The target is a cystatin domain-containing protein with the sequence: MATKQKTGGMNEPQKADDEVQGYVDQVKSSVEEAIGRKVEKFEAKLYASQLVNGINYFVKVDTGDGKFVHVRLHKTFQGEVTFNSCQDGKTETEELKYF

The starting binder is a nanobody, numbered sequentially rather than by an antibody scheme: QVQLVESGGGLVQPGGSLRLSCAASGFTFSNYIMNWVRQPPGKGLEWVSGINQDGSVTTYADSVEGRFTIIRDNDKKMVYLQMTSLKTEDTAVYYCAKDGGLFLSSSGNLEYGDSEGQGTQVTVSS

A model of the two together, with the target as the first chain:
Amino acid sequence: MATKQKTGGMNEPQKADDEVQGYVDQVKSSVEEAIGRKVEKFEAKLYASQLVNGINYFVKVDTGDGKFVHVRLHKTFQGEVTFNSCQDGKTETEELKYF
Amino acid sequence: QVQLVESGGGLVQPGGSLRLSCAASGFTFSNYIMNWVRQPPGKGLEWVSGINQDGSVTTYADSVEGRFTIIRDNDKKMVYLQMTSLKTEDTAVYYCAKDGGLFLSSSGNLEYGDSEGQGTQVTVSS
Repeated sequence: MATKQKTGGMNEPQKADDEVQGYVDQVKSSVEEAIGRKVEKFEAKLYASQLVNGINYFVKVDTGDGKFVHVRLHKTFQGEVTFNSCQDGKTETEELKYF
Repeated sequence: QVQLVESGGGLVQPGGSLRLSCAASGFTFSNYIMNWVRQPPGKGLEWVSGINQDGSVTTYADSVEGRFTIIRDNDKKMVYLQMTSLKTEDTAVYYCAKDGGLFLSSSGNLEYGDSEGQGTQVTVSS
């Protein structure tokens, strides 16, 4: 039986680190497909996490030229990272929220 | 620098109980999901249990659900694993991990990122 999941809220965003950068790098091409363009800059700035069956990550990613994308991804407890969805057209100061 | 120090392991008989402790330092503990993982003899790491930032949500691998309980104390910067009804299959080195400390490597192996703990040995044998 898979682990029984309880859904908690997303925590307050905090500064992204090399590990979170590694997660968004794994889904970069999925993000590019979803937003319809290739990006040279793909720098994770802030993130929040949610414990589910695995961990959901919500990441504010700087794509350059003042443009940001909010990315949702899932990491299994075995470490596998998959893309969930993203929100294009974000600004630097726009709040990272659950989606 | 992140430090995680595991303790509380030992030798027990099947059906026995142990409580593992993990003392954390070097990061804002209450901001992070915490996990227990284990490495059975001659095998790779496997995830055991997780607990969210305020302790309101816990998760367990199927193999330990109903027998193990994860607890955290954010004031003391501690995470615990209360183990009961231990089986020989639970024999392993147990590690605690910060939520960003586990990742799937390019070769497909589960690896630690930021953990510097040596783990604590649990041996279940008659």

All structures and effects on binding described here are computed, not measured.

## Step 1: positions 52 and 103

The binder mutations N52Y/F103Y are predicted to impair binding severely. In the starting binder, Asn52 rests against the target's Leu51, and Phe103 grazes its Gly79. The variant has no reliable modelled placement. Tyrosine adds only a hydroxyl at 103 but a whole ring at 52, so crowding near Leu51 is a plausible cause. Neither mutation is kept.

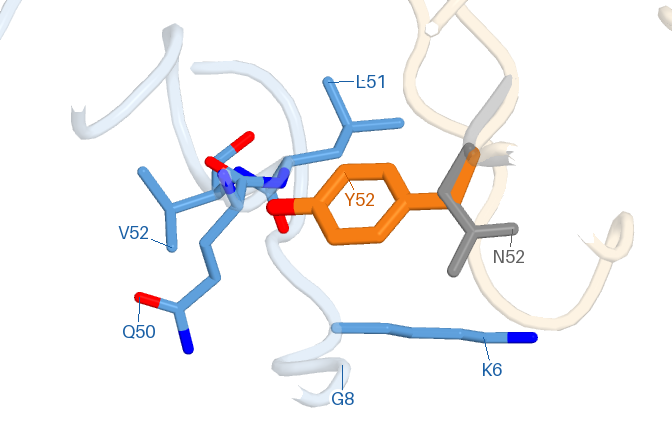
N52Y overlaid on the earlier pose, with the old side chain gray, the new one orange, and target residues including Gln50, Leu51 and Val52 blue. Here and below, any dashes link polar atoms that lie close in one sampled model; a bond that most other predictions lack is treated as absent in the text.

## Step 2: positions 103 and 114

F103Y/D114L is predicted to be neutral. The binder's Asp114 makes a backbone hydrogen bond to the target's Glu19 but also brings two negative charges together. Leucine removes both the repulsion and the bond, effects that may cancel. Binder residue 103 merely trades a faint contact with target Gly79 for one with Tyr23. The starting design stays.

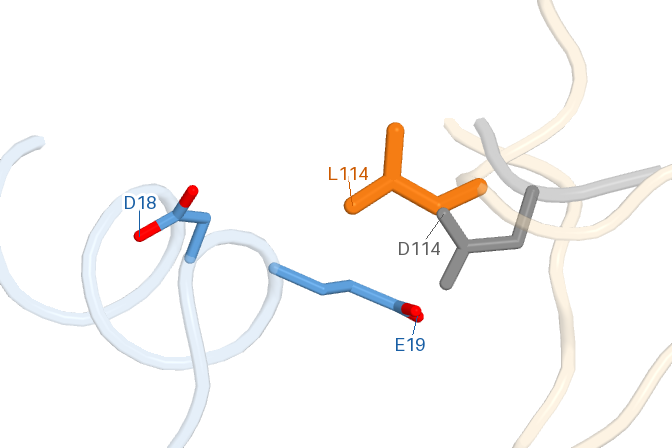
D114L beside the target's Asp18 and Glu19.

## Step 3: positions 102 and 103

L102V/F103Y leaves predicted binding about the same and is not adopted. The binder's Leu102 forms backbone hydrogen bonds with target Tyr23 and Lys75, whereas Val102 only brushes Lys75 and the stretch from Phe77 to Gly79. The binder's ring at 103 remains in light contact. The contacts do not explain why losing these bonds costs so little.

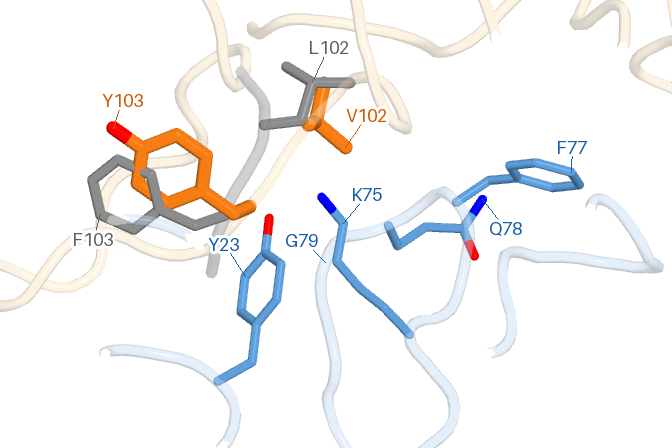
L102V/F103Y with the target's Tyr23, Lys75, Phe77, Gln78 and Gly79.

## Step 4: positions 99 and 100

D99L/G100Q is predicted to be deleterious. In the binder's third hypervariable loop, Asp99 makes a backbone hydrogen bond to target Lys75, and Gly100 lies lightly against target Glu19, Tyr23 and Tyr57. The new contacts are uncertain. Losing a carboxylate in polar surroundings, or adding a side chain where glycine allows a close approach, could be responsible. The pair is dropped.

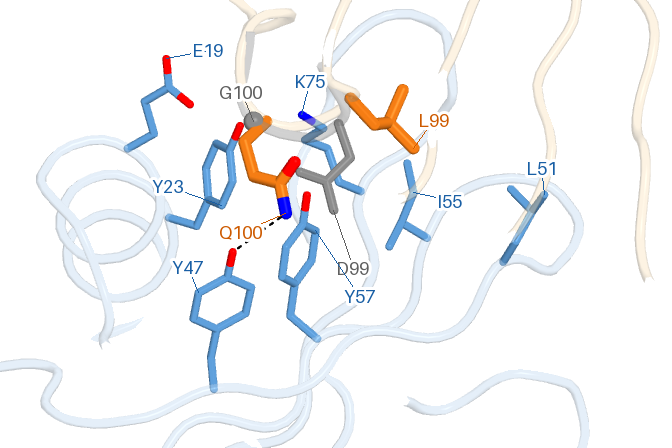
D99L/G100Q among target residues including Tyr23, Tyr47, Tyr57 and Lys75.

## Step 5: positions 33 and 114

A large loss of binding is predicted for I33F/D114H. The binder's Ile33 nestles against the target's aliphatic Leu51 and Ile55, while its Asp114 bonds to target Glu19. No dependable complex emerges for the variant. A rigid phenyl ring may fit this hydrophobic patch poorly, although the histidine could also contribute. The starting design remains the best design so far.

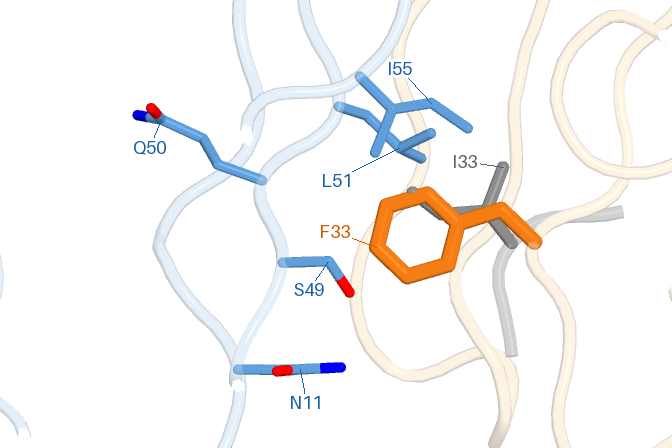
I33F facing the target's Ser49, Gln50, Leu51 and Ile55.

## Step 6: positions 59 and 102

T59R/L102V is predicted to improve binding greatly. The binder's Thr59 lies against target Leu51. Arg59 keeps that contact, reaches target Phe77 and hydrogen-bonds to the backbone of target Val52. Arginine suits such a site because its long hydrocarbon stem can cover nonpolar groups while its tip donates hydrogen bonds.

The binder's Val102 retains the backbone bond to target Lys75, though not the one to Tyr23. Elsewhere, binder Gln53 gains a bond to the backbone of target Ser49, and binder Asp99 now packs and bonds with target Tyr47. Since L102V belongs to a neutral pair in step 3, arginine is the likelier source of the gain, but it is not tested alone. Both mutations are carried forward.

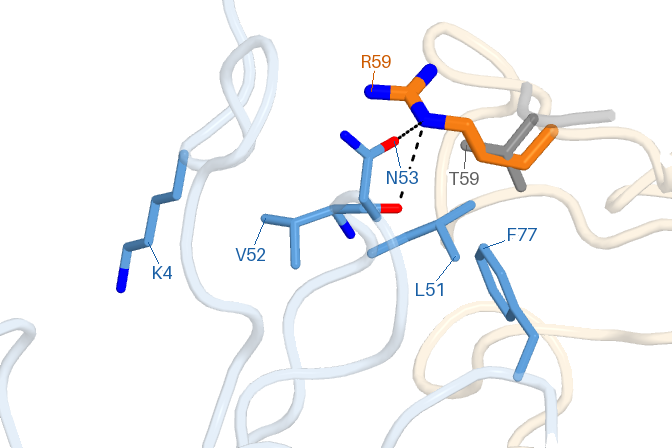
T59R with the target's Leu51, Val52, Asn53 and Phe77.

## Step 7: positions 32 and 33

Relative to the best design so far, Y32F/I33L is predicted to impair binding. The binder's Phe32 lies against target Gln14 just as tyrosine does. Its Leu33 keeps isoleucine's contacts with target Ser49, Leu51 and Ile55 but loses Gln50. Moving the side-chain branch may loosen the fit, and the missing hydroxyl at 32 may matter too. Both mutations are discarded.

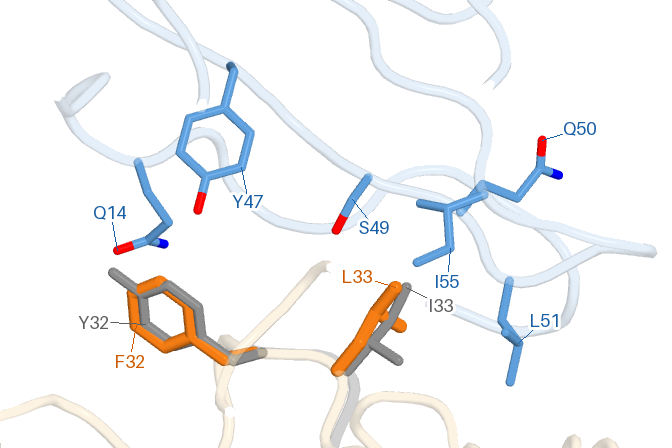
Y32F/I33L near the target's Gln14, Ser49, Gln50, Leu51 and Ile55.

## Step 8: positions 59 and 100

R59Q/G100F is predicted to be strongly deleterious and is set aside. It replaces the binder's Arg59, which spans target Leu51, Val52 and Phe77, and its Gly100, whose backbone now bonds to target Tyr57 and Lys75. The variant cannot be positioned with confidence. Glutamine may lack arginine's reach, and a ring at 100 may hold the loop away from its partners.

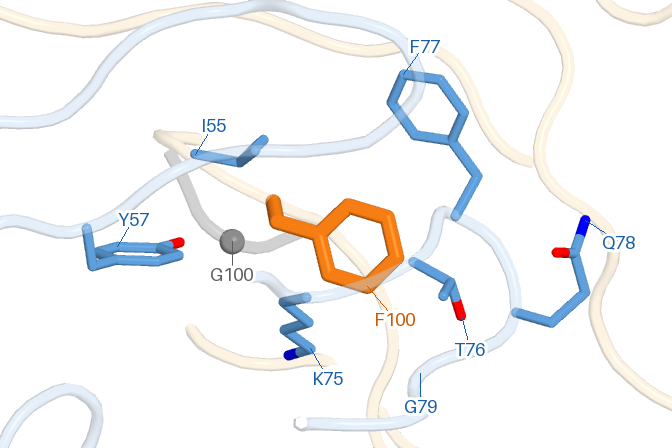
G100F among target residues including Ile55, Tyr57, Lys75 and Phe77.

## Step 9: positions 50 and 104

With G50Y/L104Y, binding is predicted to be greatly impaired. Beforehand, the binder's Gly50 just reaches target Leu51, and its Leu104 sits against target Gly79. Afterwards, the arrangement is too uncertain to read. Light contact does not guarantee spare room, and either tyrosine may be too bulky for its site. Neither is retained.

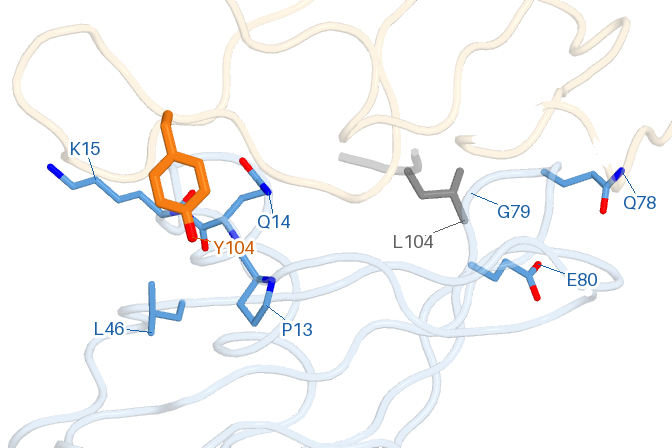
L104Y overlaid on the earlier pose, with target residues including Gln78, Gly79 and Glu80.

## Step 10: positions 50 and 101

G50N/G101K is predicted to be highly deleterious. The two binder glycines make only glancing contacts, Gly50 with target Leu51 and Gly101 with target Glu19. Lysine could in principle pair with that glutamate, but no trustworthy complex is obtained. One or both positions may need glycine's small size or backbone freedom, and both glycines stay.

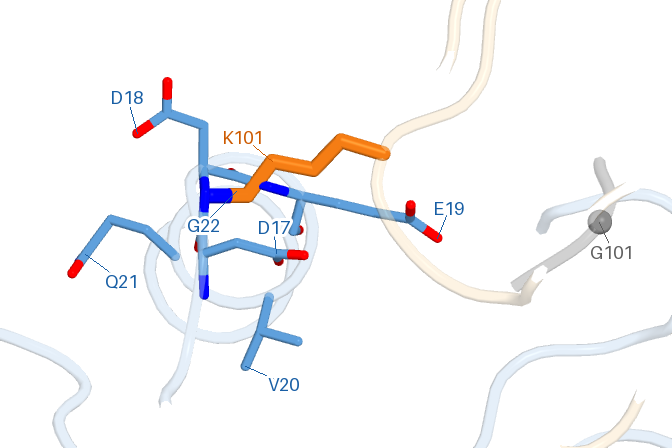
G101K superimposed on the earlier pose, near the target's Asp17, Asp18 and Glu19.

## Step 11: positions 59 and 102

The prediction for R59T/V102G is impaired binding. Back at threonine, binder residue 59 keeps target Leu51 but gives up Phe77 and the bond to Val52. The binder's Gly102 loses the backbone bond to target Lys75 and finds no lasting partner. The binder also shifts, its Gln53 releasing the backbone of target Ser49 and its Asp99 releasing target Tyr47. The contacts gained in step 6 are thus undone, and the variant is dropped.

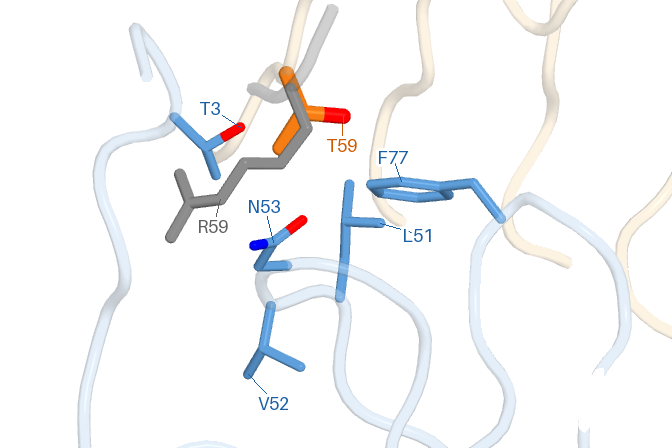
R59T beside the target's Leu51, Val52, Asn53 and Phe77.

## Step 12: positions 50 and 104

G50R/L104V is predicted to impair binding sharply and is not kept. It puts a long, charged side chain on binder residue 50, next to the target's nonpolar Leu51, and shortens the binder leucine resting on target Gly79. The resulting contacts cannot be assigned reliably. Three chemically different replacements of Gly50 now accompany large predicted losses, suggesting a lack of space, though each comes with a second mutation.

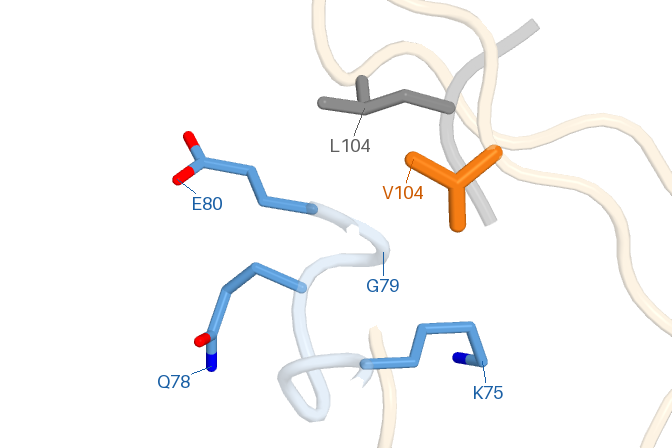
L104V overlaid on the earlier pose, with the target's Lys75, Gln78, Gly79 and Glu80.

## Step 13: positions 57 and 104

V57Q/L104V is predicted to be neutral. The binder's Val57 and Leu104 press against target Leu51 and Gly79 respectively, while their replacements only skim the same areas. Neither packing contact seems essential. Because L104V is tolerated here, G50R becomes the more probable cause of the loss in step 12. The best design so far is unchanged.

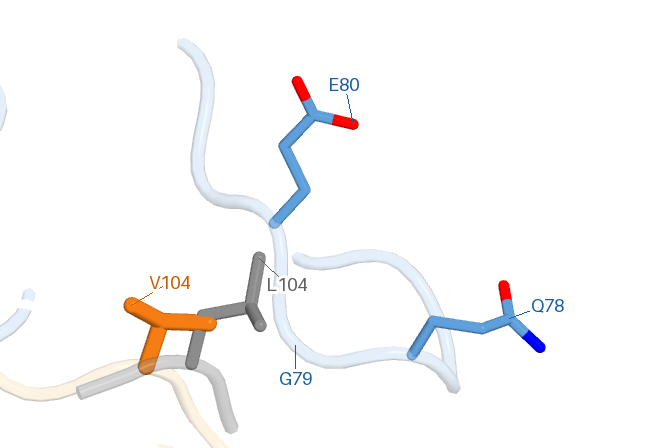
L104V next to the target's Gln78, Gly79 and Glu80.

## Step 14: positions 59 and 104

A strongly deleterious effect is predicted for R59T/L104I. The binder's Thr59 again holds only target Leu51, and its Ile104 makes slight contact with target Gln78 and Gly79 in place of leucine's firmer packing. The losses spread, as binder Asn31, Gln53 and Val57 let go of target Gln14, the Ser49 backbone and Leu51 respectively. Together with step 11, this suggests that Arg59 helps to seat the wider interface. Neither mutation is carried forward.

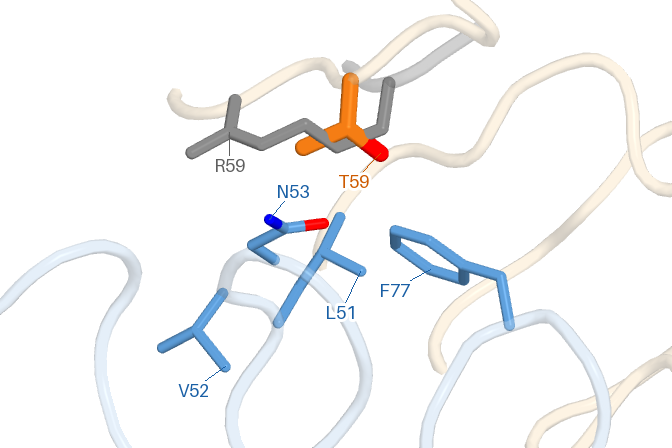
R59T with the target's Leu51, Val52, Asn53 and Phe77.

## Step 15: positions 104 and 110

L104N/L110R is predicted to be beneficial. Where the binder's Leu104 leans on target Gly79, Asn104 lies against target Gln78 and hydrogen-bonds to its backbone. A small amide plausibly suits the exposed backbone of this loop. At binder position 110, leucine's faint contact with target Gln78 gives way to an arginine with no persistent partner.

Binder Gly101 also gains a backbone bond to target Glu19, while binder Val102 loses its bond to target Lys75 and binder Phe103 leaves target Tyr23. The contacts point toward Asn104, but an indirect effect of Arg110 cannot be excluded. Both join the best design so far.

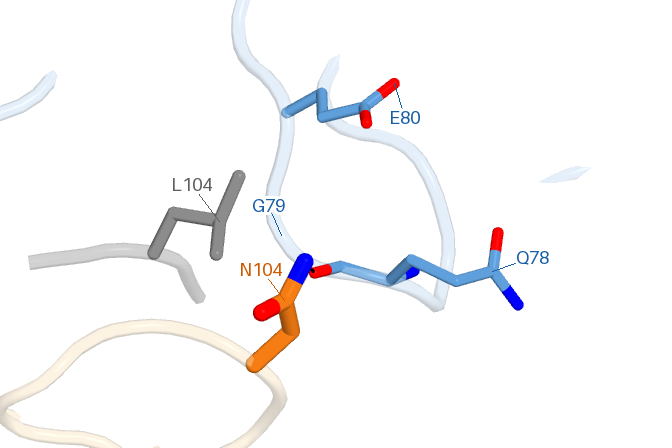
L104N with the target's Gln78, Gly79 and Glu80, the earlier binder overlaid on the variant's pose.

## Step 16: positions 54 and 59

D54M/R59I is predicted to impair binding and is not adopted. The binder's Ile59 packs against target Leu51 and Val52 but lacks arginine's hydrogen bond and its contact with target Phe77. Binder Asp54 scarcely meets target Lys4, and methionine makes no stable contact. Binder Val57 also parts from target Leu51, and binder Asp99 loses a bond to target Ser49. Hydrophobic packing alone seems insufficient at 59, although D54M may share the blame.

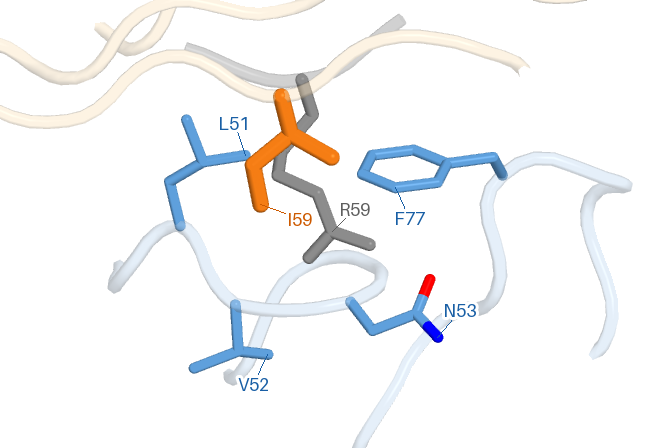
R59I facing the target's Leu51, Val52, Asn53 and Phe77.

## The resulting design

The best design overall comes from step 15 and carries T59R/L102V/L104N/L110R. It is predicted to bind far better than the starting nanobody, with moderate confidence in the modelled interface.

Its sequence is: QVQLVESGGGLVQPGGSLRLSCAASGFTFSNYIMNWVRQPPGKGLEWVSGINQDGSVTRYADSVEGRFTIIRDNDKKMVYLQMTSLKTEDTAVYYCAKDGGVFNSSSGNREYGDSEGQGTQVTVSS

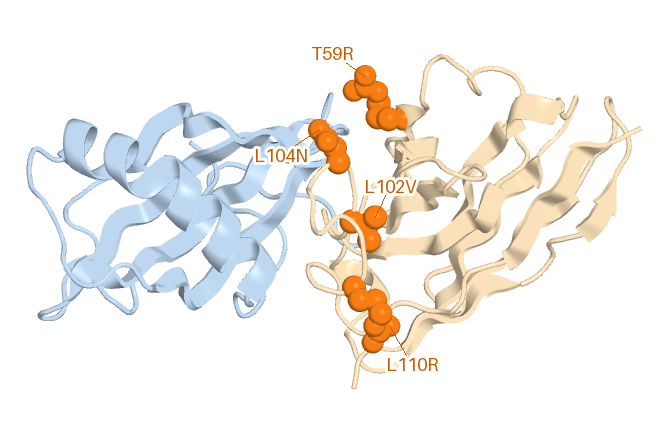
The whole final complex, with the target pale blue, the binder pale orange, and side chains that differ from the start as orange spheres.

## What this target wants from a binder

The predictions favor a close fit around the target's Leu51, supplied by binder Ile33, Asn52, Val57 and Arg59. Position 59 appears to need both length and a hydrogen-bond donor, reaching target Phe77 and the Val52 backbone. Binder Trp47 and Phe103 add aromatic packing against that same Phe77.

Around this patch, the predictions favor polar partners. Binder Tyr32 bonds to target Gln14, binder Gln53 to the backbone of target Ser49, and binder Asp99 to target Tyr47 and Ser49. Binder glycines 100 and 101 offer their backbones to target Tyr23, Tyr57, Lys75 and Glu19, while a small amide at binder position 104 meets the backbone of target Gln78.

The predictions disfavor designs that replace the binder's glycines at 50, 100 or 101, put aromatic rings at 33 or 52, or give up Ile33, Arg59 or Asp99. Since all mutations are made in pairs, these preferences are inferences, best supported at positions 50 and 59, where several variants agree.